The site on this helix-turn-helix domain-containing protein from Alteribacillus posed a problem of mixed chemistry. Its helices presented a few hydrophobic side chains amid arginines, lysines and glutamates, so an antibody Fv had to cover the greasy patches without stranding their charged neighbours. All structures and outcomes here were predicted, and none was measured.

Target: MLNEDLFAKALGRFLRLRRLEQDQTLEKLASIAHINDKNLGRIERGEKIPKAHTLFQIVMALNLTNTTFNKILKEYESLKKEENM

Starting design: VH: EVQLVESGGGLVQPGGSLRLSCAASGFTISSQVMHWVRQAPGKGLEWVASIIPYFDSTYYADSVKGRFTISADTSKNTAYLQMNSLRAEDTAVYYCARLILLEESDDYSAIDYWGQGTLVTVSS VL: DIQMTQSPSSLSASVGDRVTITCRASQSIGNNLAWYQQKPGKAPKLLIYSASSLQSGVPSRFSGSRSGTDFTLTISSLQPEDFATYYCQQSSVRSSTFGQGTKVEIK

In silico complex, binder last:
């Protein structure tokens, strides 16, 4: 069973790092993705899991590749191992 | 407690190679940004390389591009700097540093922890 | 690439003096600037992040400010432990750019 808090952290961290790697502000990316910038902030901090439609808008706005979800799942497993230590 | 411990520095001749290690404890490096920053004797700080292990993304200063390779082994929680074709101007203390993403400022980051540094001397 | 021009390169001051160090970015970086203190033989230590936010455990005599692309570190009343070299830094997940440093020496 997928732990929601660990998943939200892994997903949010991925998105935030990709945005910052592209030199985009929160406000700019939110505009491109057609979403509320406060909502994007909560998602990036792992405070909220986006609906699938919102997630795809962010993924498209960042031009992310098909390996994105594999990397997020790998980090989720890393966080899960850390919690059990 | 967060710690970064560099090792692998030493004396090497021009054209030689060294591999630096940065062992991290108190956090996992997998979704962090790690920097190598060097300081030549009596000089200022110079960024050398960065890695984002989450994406396996690497970045290099122009002065080292093609000669240095940054990498990470997340199973050992360790970052590395492979230095090839070393020159006298590469002589410096090499610091490993963790870049954190600030919680209060969605667009900003800072280096919150530095290692103690490891000295690399390139001399005939 | 962004260049950080720091001034002065060195200064002499007495305990109790107000000290001001400036750093100029070659282009707009918003508040994406940090200040570090380094003592001889030691690693740098974070003082200020986001241009004006004080790092935990740093004395309140340190402050940072911004006007456009000009950034200022101020020490309101210099203490003996403040004699060190100070660096500004533009931070990024891809890279980092440091100013040349300002050495603060005892007069």
């Amino acid at each position: 069973m997928l732990n929601e808090d660990l998943f939200a952290k892994a997903l949010g961290r991925f998105l935030r790092l990709r945005r910052l790697e592209q030199d985009q502000t929160l406000e700019k990316l939110a505009s491109i993705a057609h979403i509320n910038d406060k909502n994007l902030g909560r998602i990036e901090r792992g405070e909220k899991i986006p609906k699938a439609h919102t997630l795809f808008q962010i993924v498209m706005a960042l031009n992310l590749t098909n390996t994105t979800f594999n990397k997020i799942l790998k980090e989720y497993e890393s966080l899960k191992k850390e919690e059990n230590m | 407690e967060v710690q970064l411990v560099e090792s692998g520095g030493g004396l090497v001749q021009p054209g030689g190679s060294l591999r630096l290690s940065c062992a991290a404890s108190g956090f996992t490096i997998s979704s962090q940004v790690m920097h190598w920053v060097r300081q030549a004797p009596g000089k200022g700080l110079e960024w050398v390389a960065s890695i984002i292990p989450y994406f396996d993304s690497t970045y290099y200063a122009d002065s080292v591009k093609g000669r240095f390779t940054i990498s990470a082994d997340t199973s050992k929680n360790t970052a590395y700097l492979q230095m090839n074709s070393l020159r006298a101007e590469d002589t410096a203390v090499y610091y490993c540093a963790r870049l954190i993403l600030l919680e209060e400022s969605d667009d900003y980051s800072a280096i919150d922890y530095w290692g103690q540094g490891t000295l690399v001397t390139v001399s005939s | 690439d962004i260049q950080m021009t720091q001034s002065p390169s060195s200064l002499s001051a007495s305990v109790g003096d107000r000290v001001t160090i400036t750093c100029r970015a070659s282009q707009s970086i918003g508040n994406n600037l940090a200040w570090y203190q380094q003592k001889p033989g030691k690693a740098p230590k974070l003082l200020i992040y986001s241009a004006s936010s004080l790092q935990s455990g740093v004395p309140s005599r340190f402050s940072g400010s911004r006007s456009g692309t000009d950034f200022t570190l101020t020490i309101s009343s210099l203490q003996p432990e403040d004699f060190a070299t100070y660096y500004c830094q533009q931070s990024s997940v891809r890279s980092s750019t440091f100013g040349q440093g300002t050495k603060v020496e005892i007069k």

Numbering runs sequentially along each chain. Residues not marked heavy-chain or light-chain belong to the target.

## Mutant 1: position 103

Heavy-chain E103->P replaced a CDR-H3 glutamate that only grazed R45. The substitution was expected to hurt, and the starting sequence remained the working design. Proline grazed R45 too, so the contacts did not explain the loss.

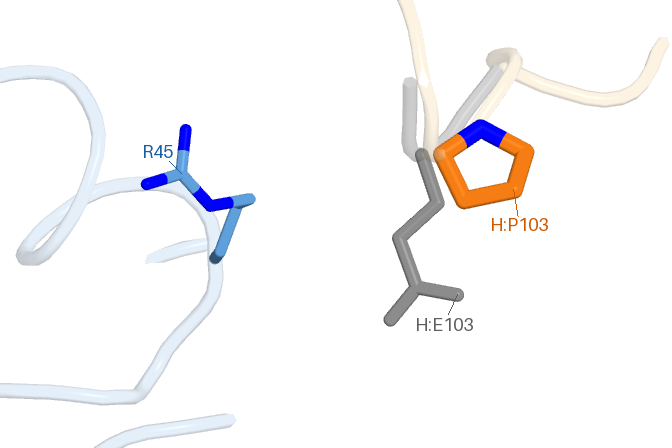
Heavy-chain E103->P near R45, with the old side chain gray, the new one orange and target residues blue. Each close-up shows one of several predicted models, with close polar atoms joined by dashes; only those that persist from model to model count as bonds in the text.

## Mutant 2: positions 31 and 54

In heavy-chain S31->G/Y54->L, the CDR-H1 serine had hydrogen-bonded to R13 and E75. The CDR-H2 tyrosine had lain among R13, F14, L17, K71, I72 and E75, bonding to the A10 backbone.

By the model, this mutant was far more likely to bind, and it became the working design. Glycine bonded to R13 and E75 through its backbone, leucine rested against K71, K74 and E75, and heavy-chain T28 gained contacts with S78, K81 and E82. Smaller residues may have let both loops settle against the helices, though neither substitution was tested alone.

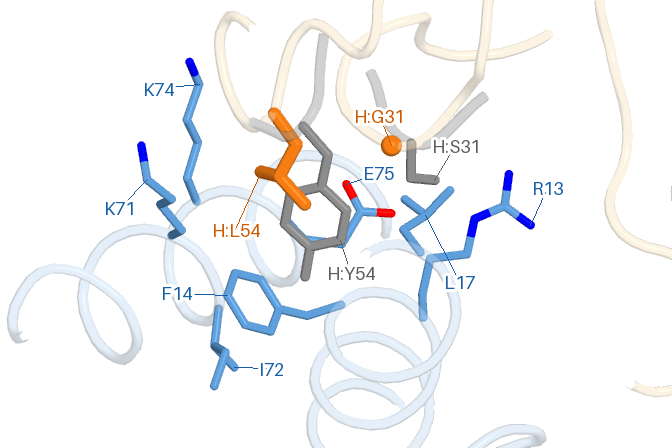
Heavy-chain S31->G/Y54->L with R13, F14, L17, K71 and E75.

## Mutant 3: across the heavy-chain loops

Heavy-chain G31->L/S57->R/L102->M/D107->P altered the new glycine, a serine bonded to E21, a leucine whose backbone held R16, and an aspartate that met R19, T25 and L26.

The set was expected to hurt badly and was dropped. Leucine pressed against R13, F14, L17 and E75 without glycine's backbone bonds. Arginine paired with E21 but approached the like-charged R18, methionine kept the R16 bond, and proline traded the R19 salt bridge for contact with L20. Several of these changes could have been costly.

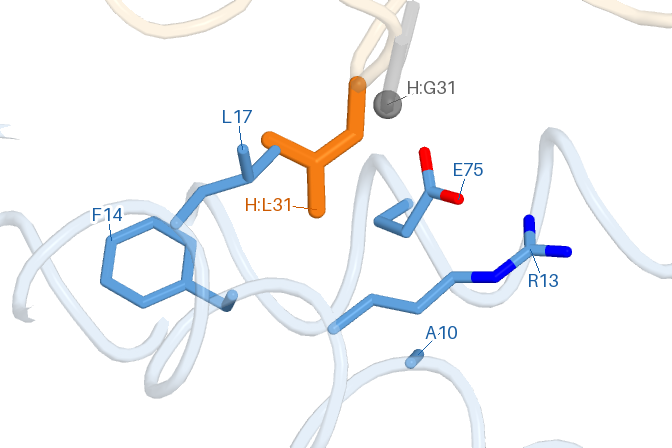
Heavy-chain G31->L with R13, F14, L17 and E75.

## Mutant 4: position 30

Heavy-chain S30->N lengthened a serine that lay just at the edge of K74, E75 and S78. The model made binding more likely, and this became the working design. Asparagine leaned on K74 and S78 and hydrogen-bonded to E75, suggesting that its amide spanned a gap that serine no longer bridged.

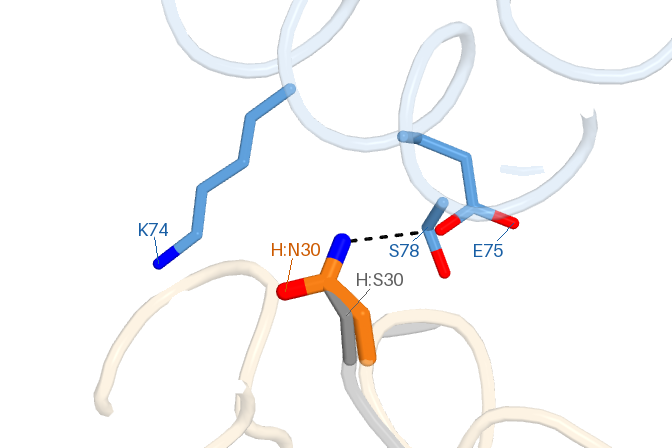
Heavy-chain S30->N with K74, E75 and S78.

## Mutant 5: prolines in CDR-H3

Heavy-chain E103->P/D106->P replaced the glutamate near R45 and an aspartate that formed a salt bridge with R45, touched L26 and held R16 and R19 through its backbone.

Predicted binding was about unchanged, so the working design stood. Heavy-chain P106 lost the salt bridge but kept the other contacts, hinting that the backbone mattered more here than the charge. Heavy-chain P103 stayed peripheral.

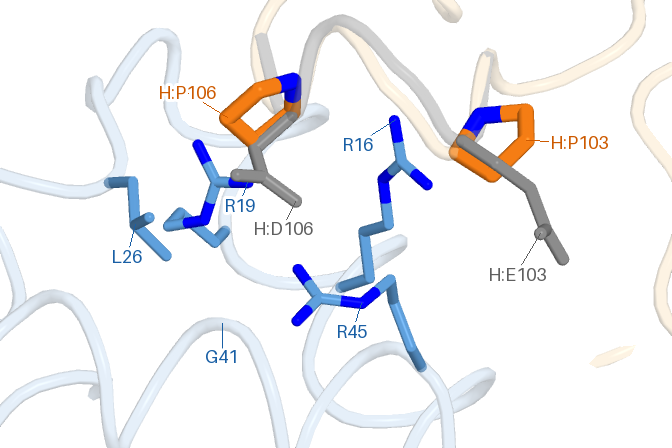
Heavy-chain E103->P/D106->P with R16, R19, L26 and R45.

## Mutant 6: CDR-H2 and CDR-H3

Heavy-chain L54->W/F55->W/L101->G/L102->W changed the centre of the interface. In order, the old residues had touched F14 and K71; F14, L17, R18 and E21; R13, R16, L17 and L20; and R16.

Binding became far less likely, by the model, and the mutant was discarded. It could not be placed reliably on the target, so any explanation is tentative: the tryptophans may have crowded the surface while glycine left L17 and L20 exposed.

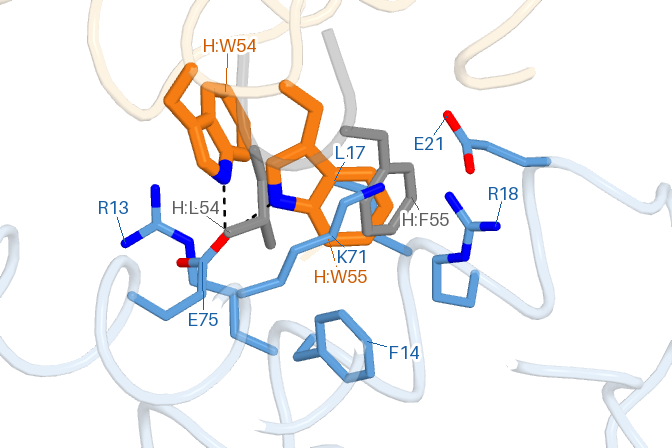
Heavy-chain L54->W/F55->W with F14, L17, R18, E21 and K71.

## Mutant 7: CDR-H2 and position 106

Heavy-chain L54->V/F55->L/Y59->R/D106->Y replaced the CDR-H2 pair covering F14, a tyrosine bonded to E21, and the aspartate paired with R45.

The set was expected to make little difference and was not kept. Valine and leucine preserved their predecessors' contacts, so an aromatic ring seemed unnecessary over F14. Arginine found no stable partner, while the new tyrosine kept the backbone bonds and reached G41. A new salt bridge from heavy-chain D56 to K71 may have offset losses elsewhere.

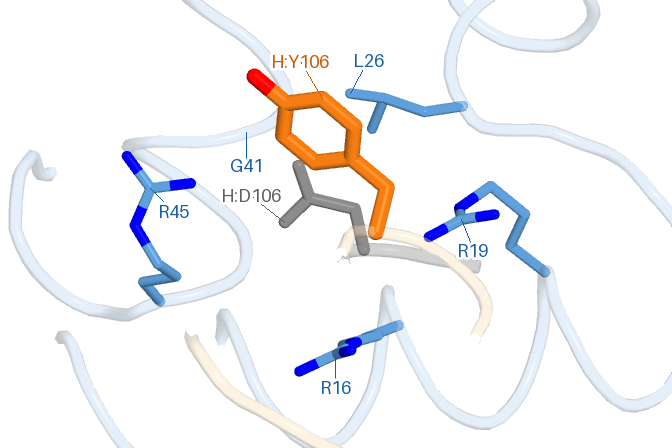
Heavy-chain D106->Y with R16, R19, L26, G41 and R45.

## Mutant 8: both ends of the site

Heavy-chain T28->D/N30->Y/F55->N came with light-chain V93->H. Threonine had met S78, E82 and M85, asparagine had bonded to E75, phenylalanine had covered F14 and L17, and valine had touched L20 and E21.

The mutant was far less likely to bind, by the model, and was set aside. Aspartate paired with K81, the new asparagine bonded to L17 and E21, and histidine bonded to the L20 backbone. However, heavy-chain Y30 lacked the E75 hydrogen bond and heavy-chain N55 no longer reached F14. These losses perhaps outweighed the polar gains.

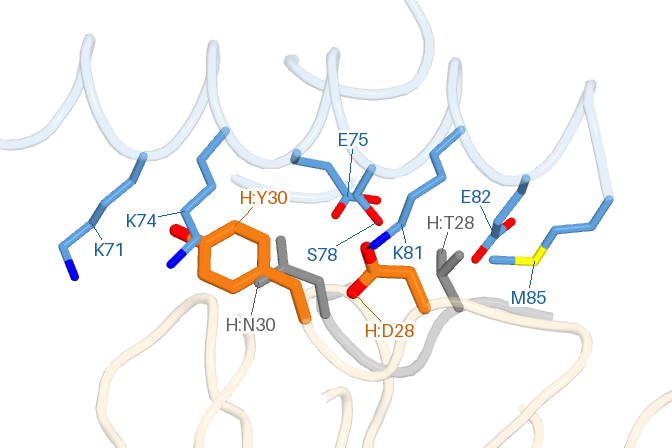
Heavy-chain T28->D/N30->Y with K74, E75, S78, K81 and E82.

## Mutant 9: position 31

Heavy-chain G31->N added a side chain where the backbone had bonded to R13 and E75. This alone was expected to hurt greatly, and glycine stayed. Asparagine still bonded to both, but heavy-chain T28 lost hydrogen bonds to S78 and E82 and its contact with M85. The added bulk probably shifted CDR-H1 along the target helix.

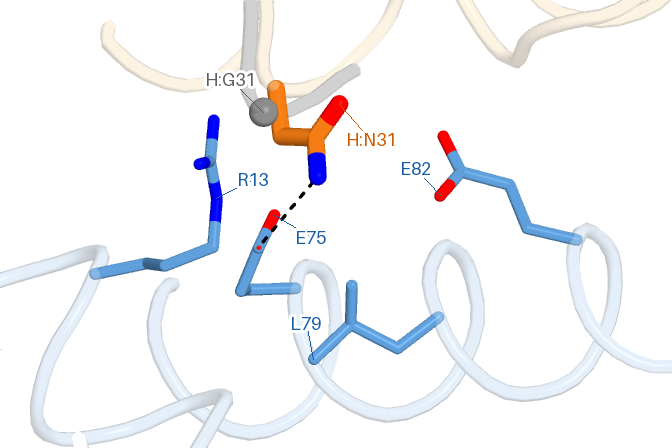
Heavy-chain G31->N with R13, E75 and E82.

## Mutant 10: positions 30 and 54

Heavy-chain N30->S/L54->Y restored starting residues in place of the asparagine on K74, E75 and S78 and the leucine on F14 and K71.

The model rated binding far less likely, and the reversions were dropped. Serine bonded to E75 and S78 and tyrosine regained its broad footprint, but heavy-chain T28 lost S78 and M85. Glycine at heavy-chain position 31 apparently could not account for the earlier gains by itself.

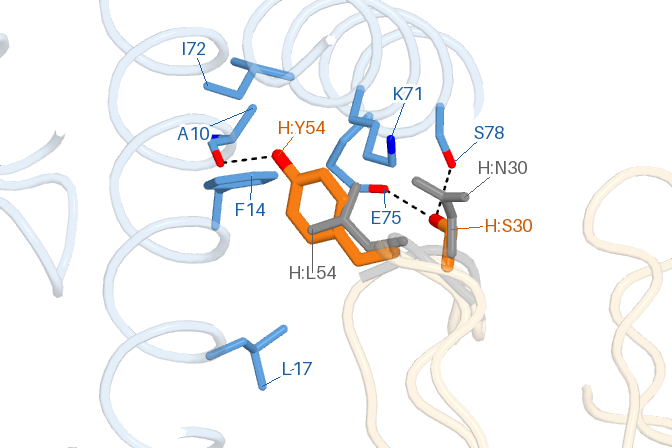
Heavy-chain N30->S/L54->Y with A10, F14, L17, K71, E75 and S78.

## Mutant 11: positions 33 and 94

Heavy-chain V33->F accompanied light-chain R94->Y. The valine had scarcely reached L17, while the CDR-L3 arginine had rested on E21 and paired with D23.

A large drop in the likelihood of binding was predicted, and neither was kept. Phenylalanine reached L17, but tyrosine only skimmed E21 and D23, and heavy-chain I52 and Y59 stopped packing against E21. Lost charge pairing, crowding or both could have been responsible.

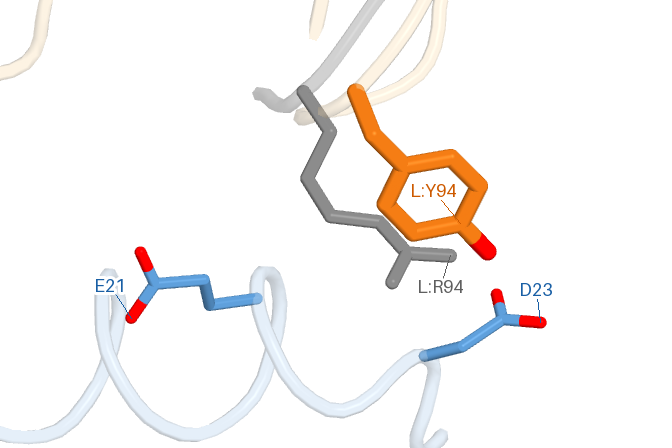
Light-chain R94->Y with E21 and D23.

## Mutant 12: position 54

Heavy-chain L54->W enlarged the residue on F14 and K71. It was expected to hurt severely, so leucine remained. Tryptophan added R13, L17, E75 and a bond to the K71 backbone, yet heavy-chain T28, N30 and L101 each lost contact with a partner. Like tyrosine, the large ring may have gained local contacts at its neighbours' expense.

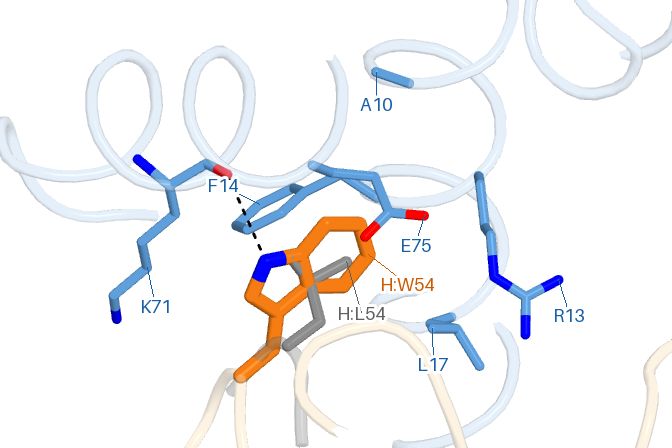
Heavy-chain L54->W with R13, F14, L17, K71 and E75.

## Mutant 13: positions 106 and 94

Heavy-chain D106->Y and light-chain R94->S replaced the salt-bridge partners of R45 and D23, respectively. The pair was less likely to bind, by the model, and was not retained. Tyrosine kept the backbone bonds and hydrogen-bonded to R45, whereas serine made no lasting contact. Because this tyrosine had appeared in a neutral mutant, serine was the likelier cause.

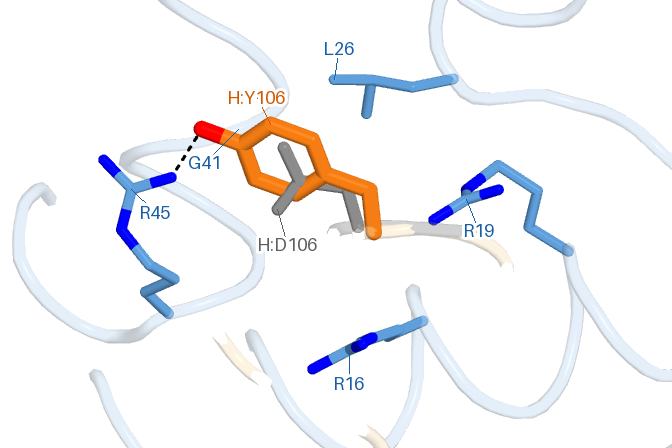
Heavy-chain D106->Y with R16, R19, L26, G41 and R45.

## Mutant 14: positions 30 and 55

Heavy-chain N30->I/F55->I replaced the amide bonded to E75 and the ring over F14, L17, R18 and E21. Together they were expected to hurt substantially, and the working design held. Heavy-chain I55 kept the ring's partners, but heavy-chain I30 touched only K74. The missing E75 bond was a plausible cause, though isoleucine's branching could have fitted poorly at either position.

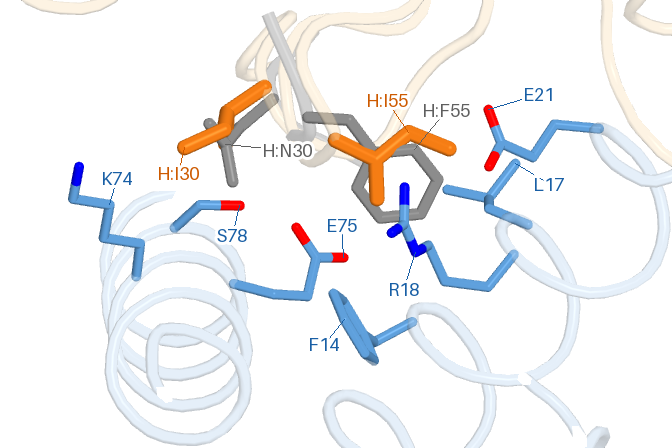
Heavy-chain N30->I/F55->I with F14, L17, E21, K74 and E75.

## Mutant 15: CDR-H2, CDR-H3 and CDR-L3

Heavy-chain F55->L/L102->I/D106->P joined light-chain R94->K. The old residues had, respectively, covered F14 and L17, held R16, bound R16, R19 and R45, and paired with D23.

The combination was expected to help and became the working design. Leucine kept the ring's partners, isoleucine and proline kept the backbone bonds, and lysine kept D23 while adding a bond to the E21 backbone. Heavy-chain I52 reached L17, and heavy-chain L54 reached R13 and E75. A closer fit may explain the gain, but no substitution was isolated.

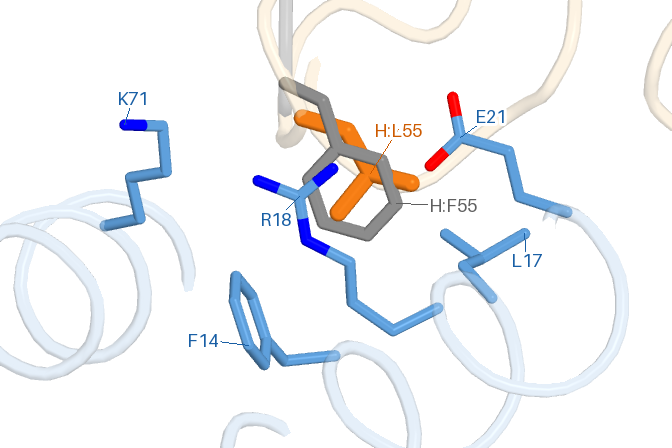
Heavy-chain F55->L with F14, L17, R18 and E21.

## The resulting design

Mutant 15 was the best overall, carrying heavy-chain S30->N/S31->G/Y54->L/F55->L/L102->I/D106->P and light-chain R94->K. By the model, it was far more likely to bind than the starting design, and its interface was predicted with confidence.

Final design: VH: EVQLVESGGGLVQPGGSLRLSCAASGFTINGQVMHWVRQAPGKGLEWVASIIPLLDSTYYADSVKGRFTISADTSKNTAYLQMNSLRAEDTAVYYCARLILIEESPDYSAIDYWGQGTLVTVSS VL: DIQMTQSPSSLSASVGDRVTITCRASQSIGNNLAWYQQKPGKAPKLLIYSASSLQSGVPSRFSGSRSGTDFTLTISSLQPEDFATYYCQQSSVKSSTFGQGTKVEIK

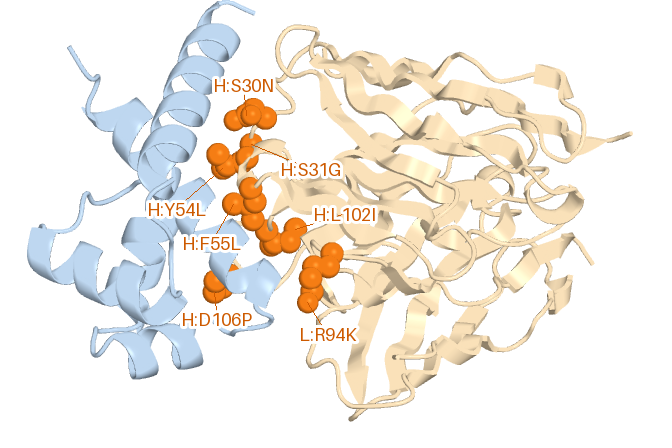
The final complex, with the target pale blue, the binder pale orange and changed side chains as orange spheres.

The predictions favored moderate aliphatic side chains at heavy-chain positions 54 and 55 over F14 and L17, with heavy-chain L101 covering L17 and L20. In CDR-H1 they favored glycine at 31 and asparagine at 30 to hold R13 and E75, leaving heavy-chain T28 seated on S78, E82 and M85.

CDR-H3 gripped R16 and R19 largely through its backbone, and heavy-chain position 106 appeared tolerant, while heavy-chain D107 supplied the R19 salt bridge. Heavy-chain S57 and Y59 bonded to E21, and a positive side chain at light-chain position 94 appeared to suit D23.

The clearest things to avoid were added bulk at heavy-chain position 31 and large aromatic rings at heavy-chain position 54. Mutants with nonpolar or aromatic residues at heavy-chain position 30, or neutral ones at light-chain position 94, also fared poorly, though always alongside other substitutions.